# Side-chain replacements in a minibinder against a Pseudoflavonifractor phocaeensis leucine-rich repeat domain-containing protein

Target sequence: FAAEDPSVVYDYRFVTEDTIEIMGYNGTETDLVIPSQINGYTVVGIGDLNLPTHNDNTVETVVVPDTVKYIERFAYYPNTAYYVSNLTKVTLPEGLETIGDDAFASAPGLSEINLPSTLKSIGERAFKDCKVDNFTIPAGVEYIGANAFLGTEMVYNLMERVWDGGDPFIVIGGELV

Starting binder, 63 residues: MKLRLKNKNGDELVFEVDPDDILYIRVYVSSDGFIFFQIKLSSGGITIVMARKDDDVTYELED

The site lay at the C-terminal end of this leucine-rich repeat sequence. It comprised loop residues from Ile137 to Leu150, a helical surface bearing Val155, Met159 and Trp163, and the stretch from Pro168 to Val177, which included a short strand. The binder's fifth strand paired with that stretch through backbone hydrogen bonds. Below, residues numbered up to 63 belong to the binder and higher numbers to the target. All structures and binding effects were computed, and none was measured.

## Val39, Glu40 and Val48

With valine in place of Ile39, glutamate in place of Lys40 and valine in place of Ile48, predicted binding came out far weaker than for the starting design, which remained the parent. Ile39 and Ile48 had rested against the target's Leu176 and Ile172, while Lys40 lay along Glu142 and hydrogen-bonded to the Val141 backbone. The mutant could not be placed reliably, but repulsion from Glu142 and thinner hydrophobic packing were plausible causes.

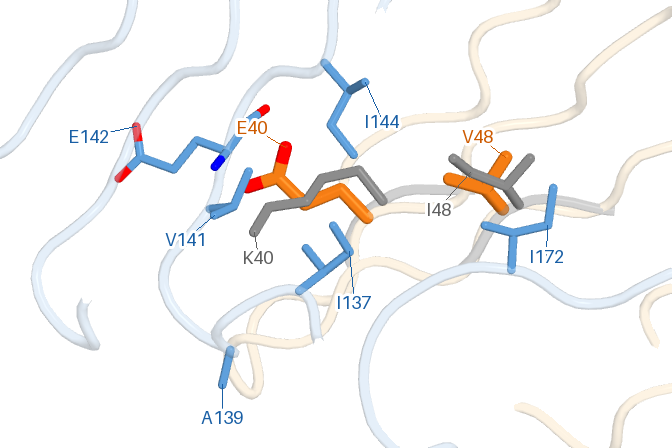
Valine in place of Ile48 and glutamate in place of Lys40, with old side chains gray, new ones orange and target residues, including Val141, Glu142 and Ile172, blue. Dashes in these pictures mark polar contacts in a single prediction; the description keeps to bonds found in a majority of the models.

## Leu6, Asn45 and Val50

Leucine in place of Lys6, asparagine in place of Gly45 and valine in place of Met50 left predicted potency about the same, and the parent was kept. Position 6 remained marginal to the interface. Asn45 traded a backbone hydrogen bond with the target's Ala139 for packing against Ala139 and Gly174. Val50 lost methionine's reach to Leu158 and Met159 but kept the backbone bond to Ile170.

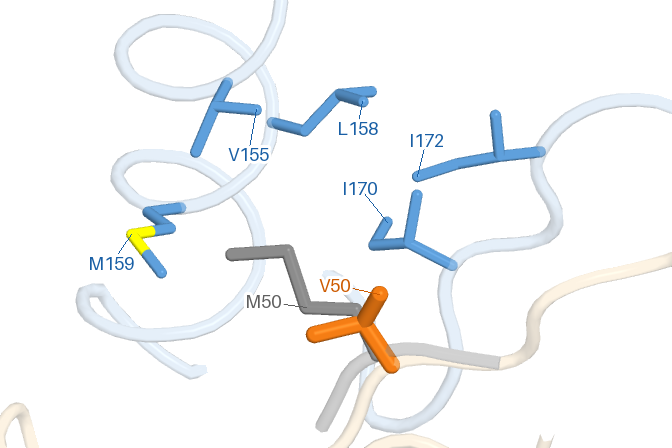
Valine in place of Met50, with target Leu158, Met159 and Ile170.

## Trp34, Arg46 and Met52

In the mutant with tryptophan in place of Phe34, arginine in place of Ile46 and methionine in place of Arg52, the modelled interaction was greatly weakened. In the parent, Phe34 and Arg52 met the target's Val162, and Ile46 lay against the loop from Val141 to Ile144. No dependable complex emerged, though a long, charged arginine may have suited that partly hydrophobic loop poorly.

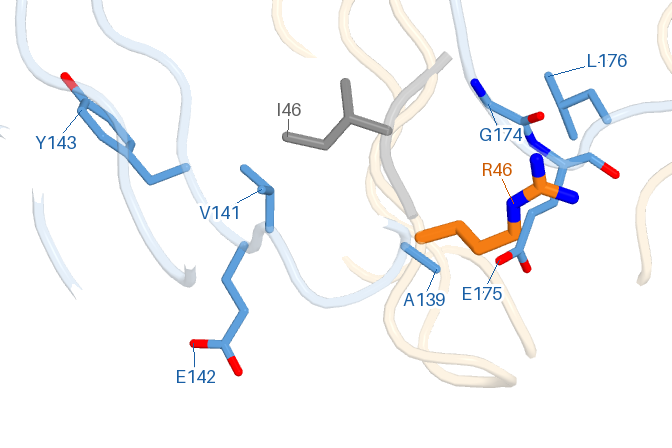
Arginine in place of Ile46, overlaid on the parent's pose, with target Val141, Glu142 and Tyr143.

## Arg40, Pro47 and Val50

With arginine in place of Lys40, proline in place of Thr47 and valine in place of Met50, computed binding came out about equal to that of the parent, which was retained. Arg40 formed a salt bridge with the target's Glu142, and Val50 shifted its packing from the helix to Ile172. Pro47 lost threonine's contacts with Glu175 and Leu176, and the neighbouring backbone bond from Ile46 to Gly174 disappeared. Gains and losses may have cancelled.

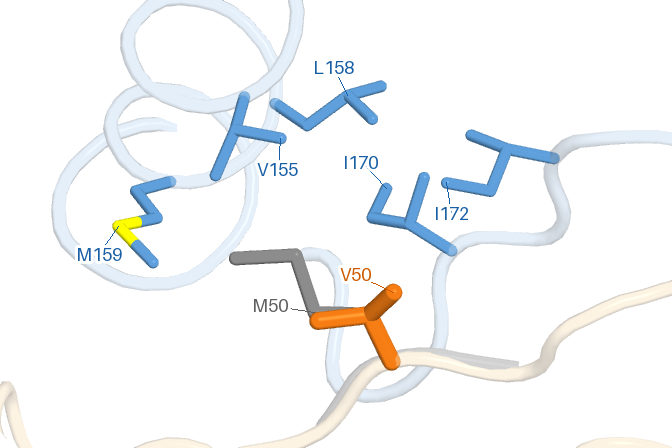
Valine in place of Met50, with target Val155, Met159 and Ile172.

## Trp13, His43 and Tyr47

Tryptophan in place of Leu13, histidine in place of Ser43 and tyrosine in place of Thr47 were predicted to render the binder less potent. Leu13 had touched the target's Phe169, Thr47 had hydrogen-bonded to the Glu175 backbone, and Ser43 had lacked a consistent partner. The mutant's position was uncertain, so crowding by the larger rings remained a conjecture.

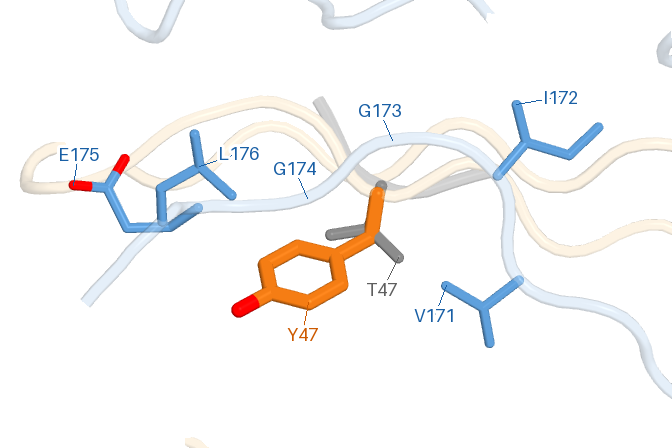
Tyrosine in place of Thr47, with target Val171, Glu175 and Leu176.

## Ile15, Glu38 and Met51

In the mutant with isoleucine in place of Phe15, glutamate in place of Gln38 and methionine in place of Ala51, the predicted interaction was much weakened. Phe15 and Ala51 had contacted the target's Leu176 and Phe169, and Gln38 had hydrogen-bonded to the Ile144 backbone. Glutamate's lack of an amide donor or methionine's bulk may have mattered, but no trustworthy arrangement was obtained.

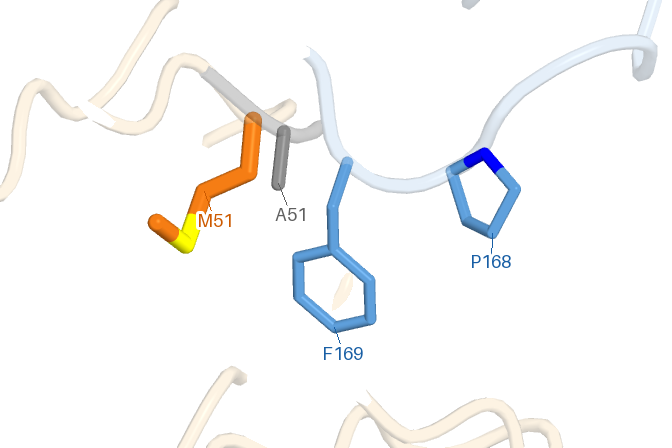
Methionine in place of Ala51, with target Pro168 and Phe169.

## Ile34, Arg40 and Ala41

With isoleucine in place of Phe34, arginine in place of Lys40 and alanine in place of Leu41, predicted binding came out far stronger, and this mutant became the parent. Ile34 met the target's Trp163, whereas phenylalanine had met Met159 and Val162. Arg40 stayed against Glu142 without lysine's bond to Val141. Ala41 largely withdrew from Leu176, and Phe15 gained contact with Val171. A better fit of the compact isoleucine against the helix was one possible reason, but no single replacement could be credited.

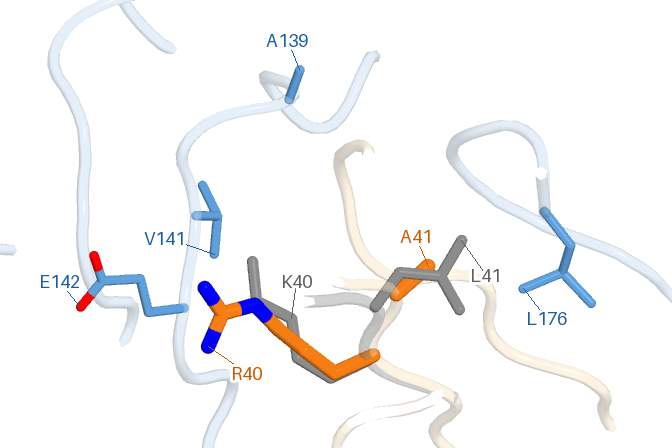
Arginine in place of Lys40 and alanine in place of Leu41, with target Val141, Glu142 and Leu176.

## Ala13, Ser21 and Ile40

Alanine in place of Leu13, serine in place of Asp21 and isoleucine in place of Arg40 rendered the binder far less potent in the prediction. Ala13 still reached the target's Phe169, and position 21 gave up only a glancing contact with Val177. Ile40 no longer engaged Glu142, and Tyr24 lost its hydrogen bond to that residue's backbone, suggesting a looser hold on this loop.

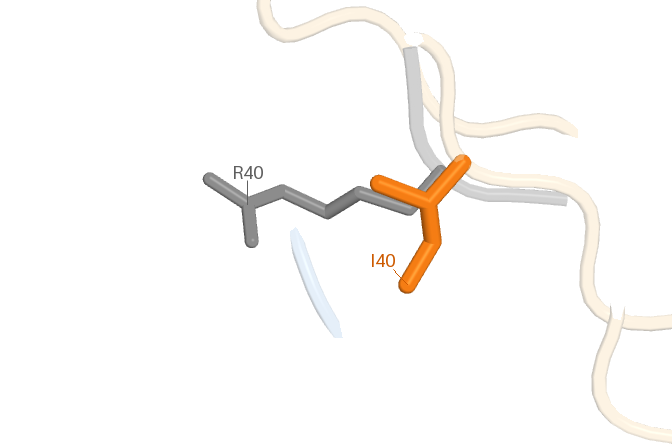
Isoleucine in place of Arg40, with the parent overlaid on the mutant's pose and no target residue near enough to draw.

## Thr30, Phe47 and Trp50

In the mutant with threonine in place of Ser30, phenylalanine in place of Thr47 and tryptophan in place of Met50, the computed interaction was sharply weakened. Ser30 had only grazed the target, but Thr47 had engaged Gly174 and Leu176, and Met50 had fitted among Val155, Ile170 and Ile172. Large rings may have obstructed the strand pairing, although the binding geometry was unresolved.

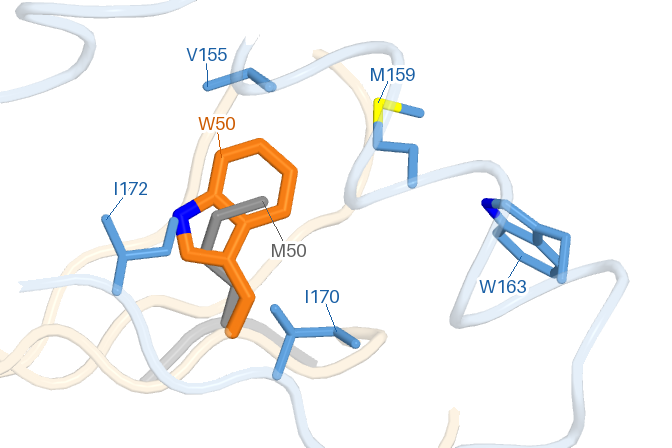
Tryptophan in place of Met50, with target Val155, Trp163, Ile170 and Ile172.

## Lys15, Tyr43 and Leu48

With lysine in place of Phe15, tyrosine in place of Ser43 and leucine in place of Ile48, modelled binding came out far weaker than for the parent. Lys15 kept contact with the target's Leu176 but lost Val171, and Tyr43 lost serine's contact with Val177. Leu48 preserved the backbone bond to Ile172 while its packing moved from Ile144 to Phe149 and Ile172. Placing a charge on the hydrophobic patch at Leu176 was a likely cost.

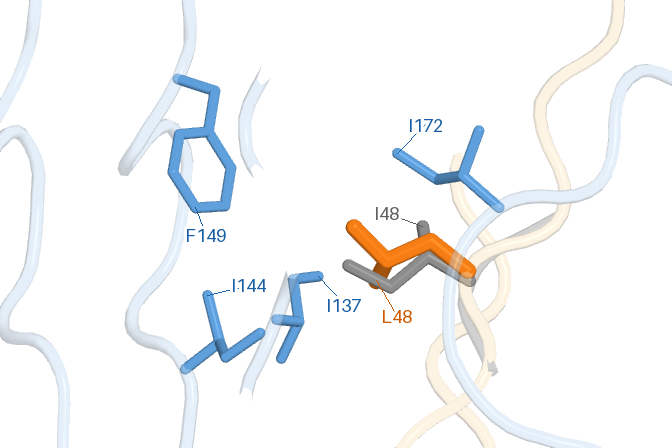
Leucine in place of Ile48, with target Ile144, Phe149 and Ile172.

## Glu15, Phe46 and Ser52

Glutamate in place of Phe15, phenylalanine in place of Ile46 and serine in place of Arg52 greatly lowered predicted potency. The original residues had covered, respectively, the target's Val171 and Leu176, the loop around Val141, and Trp163. No reliable structure was available, but a misplaced charge, excess bulk and a shortened reach could each have contributed.

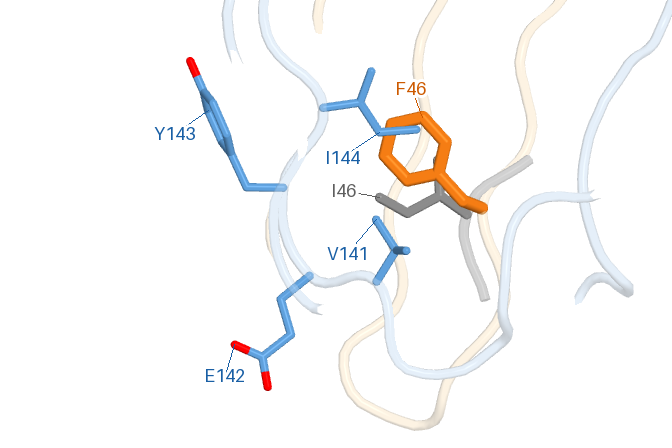
Phenylalanine in place of Ile46, with target Val141 through Ile144.

## Ile5, Asp40 and Tyr52

In the mutant with isoleucine in place of Leu5, aspartate in place of Arg40 and tyrosine in place of Arg52, the predicted interaction was greatly weakened. Ile5 made fuller contact with the target's Phe169, and Tyr52 added Met159 and Val162 to arginine's contact with Trp163. However, Asp40 scarcely reached Glu142, Tyr24 lost its hydrogen bond, and Ile34 left Trp163. These losses, with like charges near each other, may have outweighed the added packing.

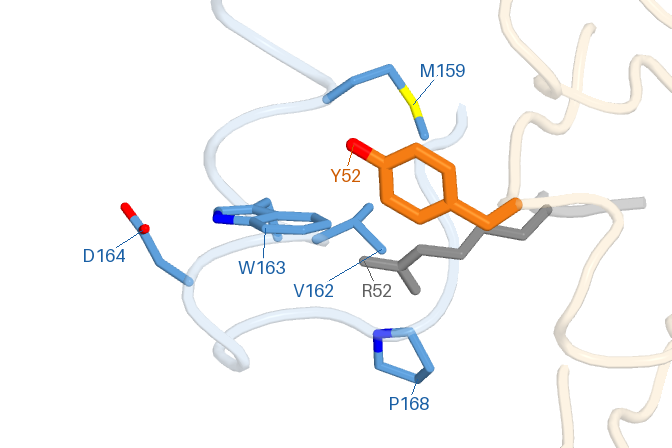
Tyrosine in place of Arg52, with target Met159, Val162 and Trp163.

## Arg12, Tyr30 and Tyr52

With arginine in place of Glu12 and tyrosine in place of both Ser30 and Arg52, computed binding came out far weaker than for the parent. Glu12 and Ser30 had merely brushed the target's Phe169 and Asn147, while Arg52 had lain against Trp163. The mutant had no well-defined placement, and the earlier contacts did not explain so large a loss.

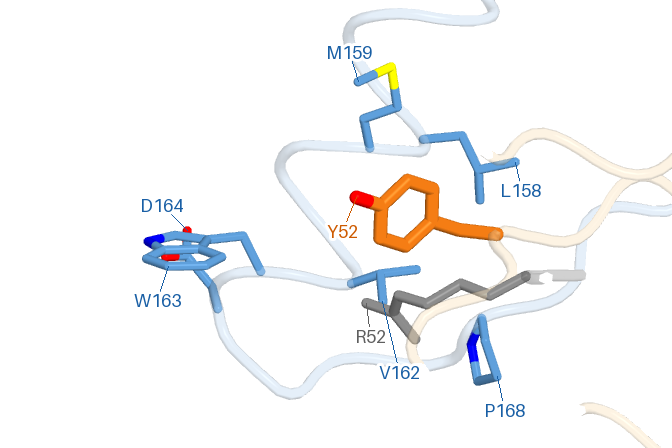
Tyrosine in place of Arg52, with target Val162, Trp163 and Pro168.

## Arg12, Arg28 and Thr43

Arginine in place of both Glu12 and Tyr28, with threonine in place of Ser43, was predicted to render the binder far less potent. Glu12 had been peripheral, whereas Tyr28 had rested on the target's Ala146 and Ser43 on Val177. Loss of the aromatic ring or the charge reversal at position 12 may have contributed, but the complex was too uncertain to tell.

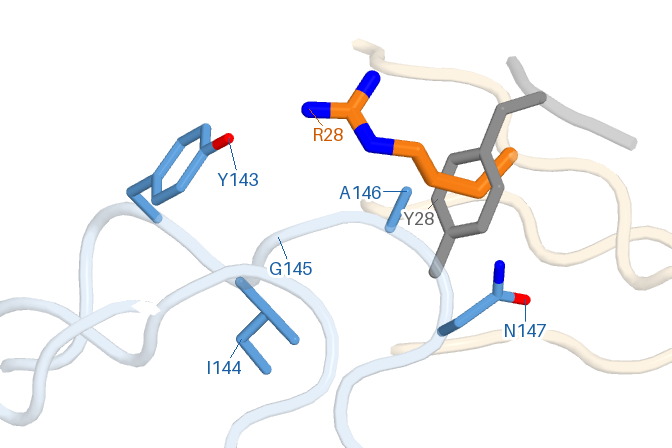
Arginine in place of Tyr28, with target Gly145, Ala146 and Asn147.

## Ala16, His40 and Leu51

In the mutant with alanine in place of Glu16, histidine in place of Arg40 and leucine in place of Ala51, the modelled interaction was much weakened. Ala16 gained a backbone bond with the target's Val177, His40 bonded to the Glu142 backbone, and Leu51 stayed against Phe169. Meanwhile, Tyr24 and Arg26 lost their hydrogen bonds to Glu142 and Ile144, and Val57 left Phe169. The new bonds apparently did not compensate.

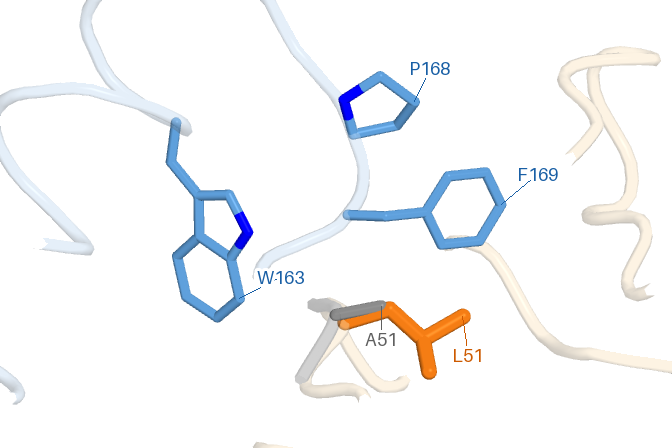
Leucine in place of Ala51, with target Trp163, Pro168 and Phe169.

## Asn38, Val46 and Glu56

With asparagine in place of Gln38, valine in place of Ile46 and glutamate in place of Asp56, predicted binding came out stronger than for the parent, and all three were carried forward. Asn38 preserved the hydrogen bond to the target's Ile144 backbone. Val46 kept isoleucine's contacts except Tyr143, and position 56 had no stable partner before or after. Ile48 gained Phe149, while Arg26 lost its bond to Ile144. The shorter side chains at 38 and 46 may have let the sheet settle more snugly, although their effects were not separated.

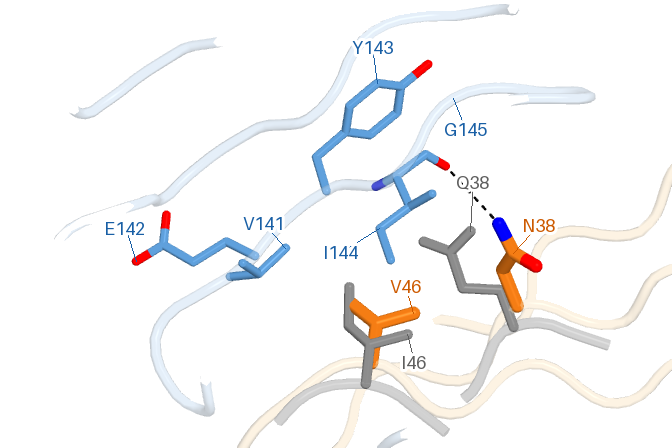
Valine in place of Ile46 and asparagine in place of Gln38, with target Val141 through Gly145.

## The final design and the target's preferences

The best design carried Ile34, Asn38, Arg40, Ala41, Val46 and Glu56. It was predicted to bind far more strongly than the starting design, through a confidently modelled interface.

Final sequence: MKLRLKNKNGDELVFEVDPDDILYIRVYVSSDGIIFFNIRASSGGVTIVMARKDDEVTYELED

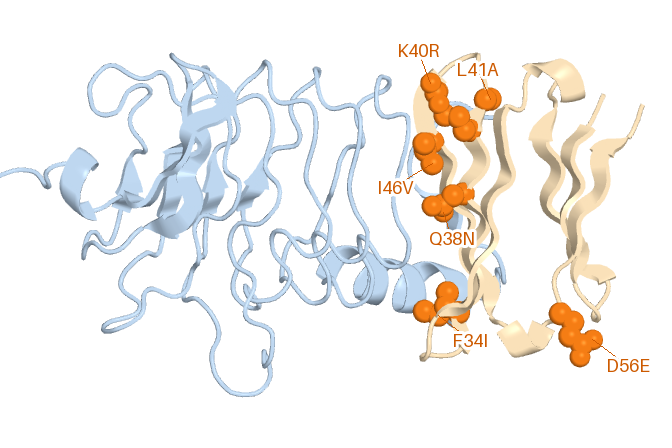
The final complex, with the target pale blue, the binder pale orange and side chains that differ from the start as orange spheres.

Because replacements were made in groups, preferences at individual positions remained inferences. The predictions favored a binder strand whose backbone bonded at positions 45, 46, 48 and 50 to the target's Ala139, Gly174, Ile172 and Ile170. Moderately sized hydrophobic side chains supported it: valine at 46 against Val141 and Ile144, isoleucine at 48 against Ile144 and Phe149, and methionine at 50 against Val155, though valine there appeared tolerable.

Around that strand, the favored design placed Phe15 on the target's Val171 and Leu176, Ile34 and Arg52 on Trp163, and Leu13, Val49, Ala51 and Val57 around Phe169. The target loop was best served by a long, positive side chain at 40 beside Glu142, a neutral amide at 38 bonding to Ile144, and tyrosines at 24 and 28 bonding to its backbone.

The predictions disfavored combinations containing a charge at 15, an acid at 38 or 40, isoleucine or histidine at 40, arginine or phenylalanine at 46, aromatic rings at 47 or 50, or larger residues at 51. Added contacts elsewhere did not rescue mutants that lost both Arg40 and the Tyr24 hydrogen bond.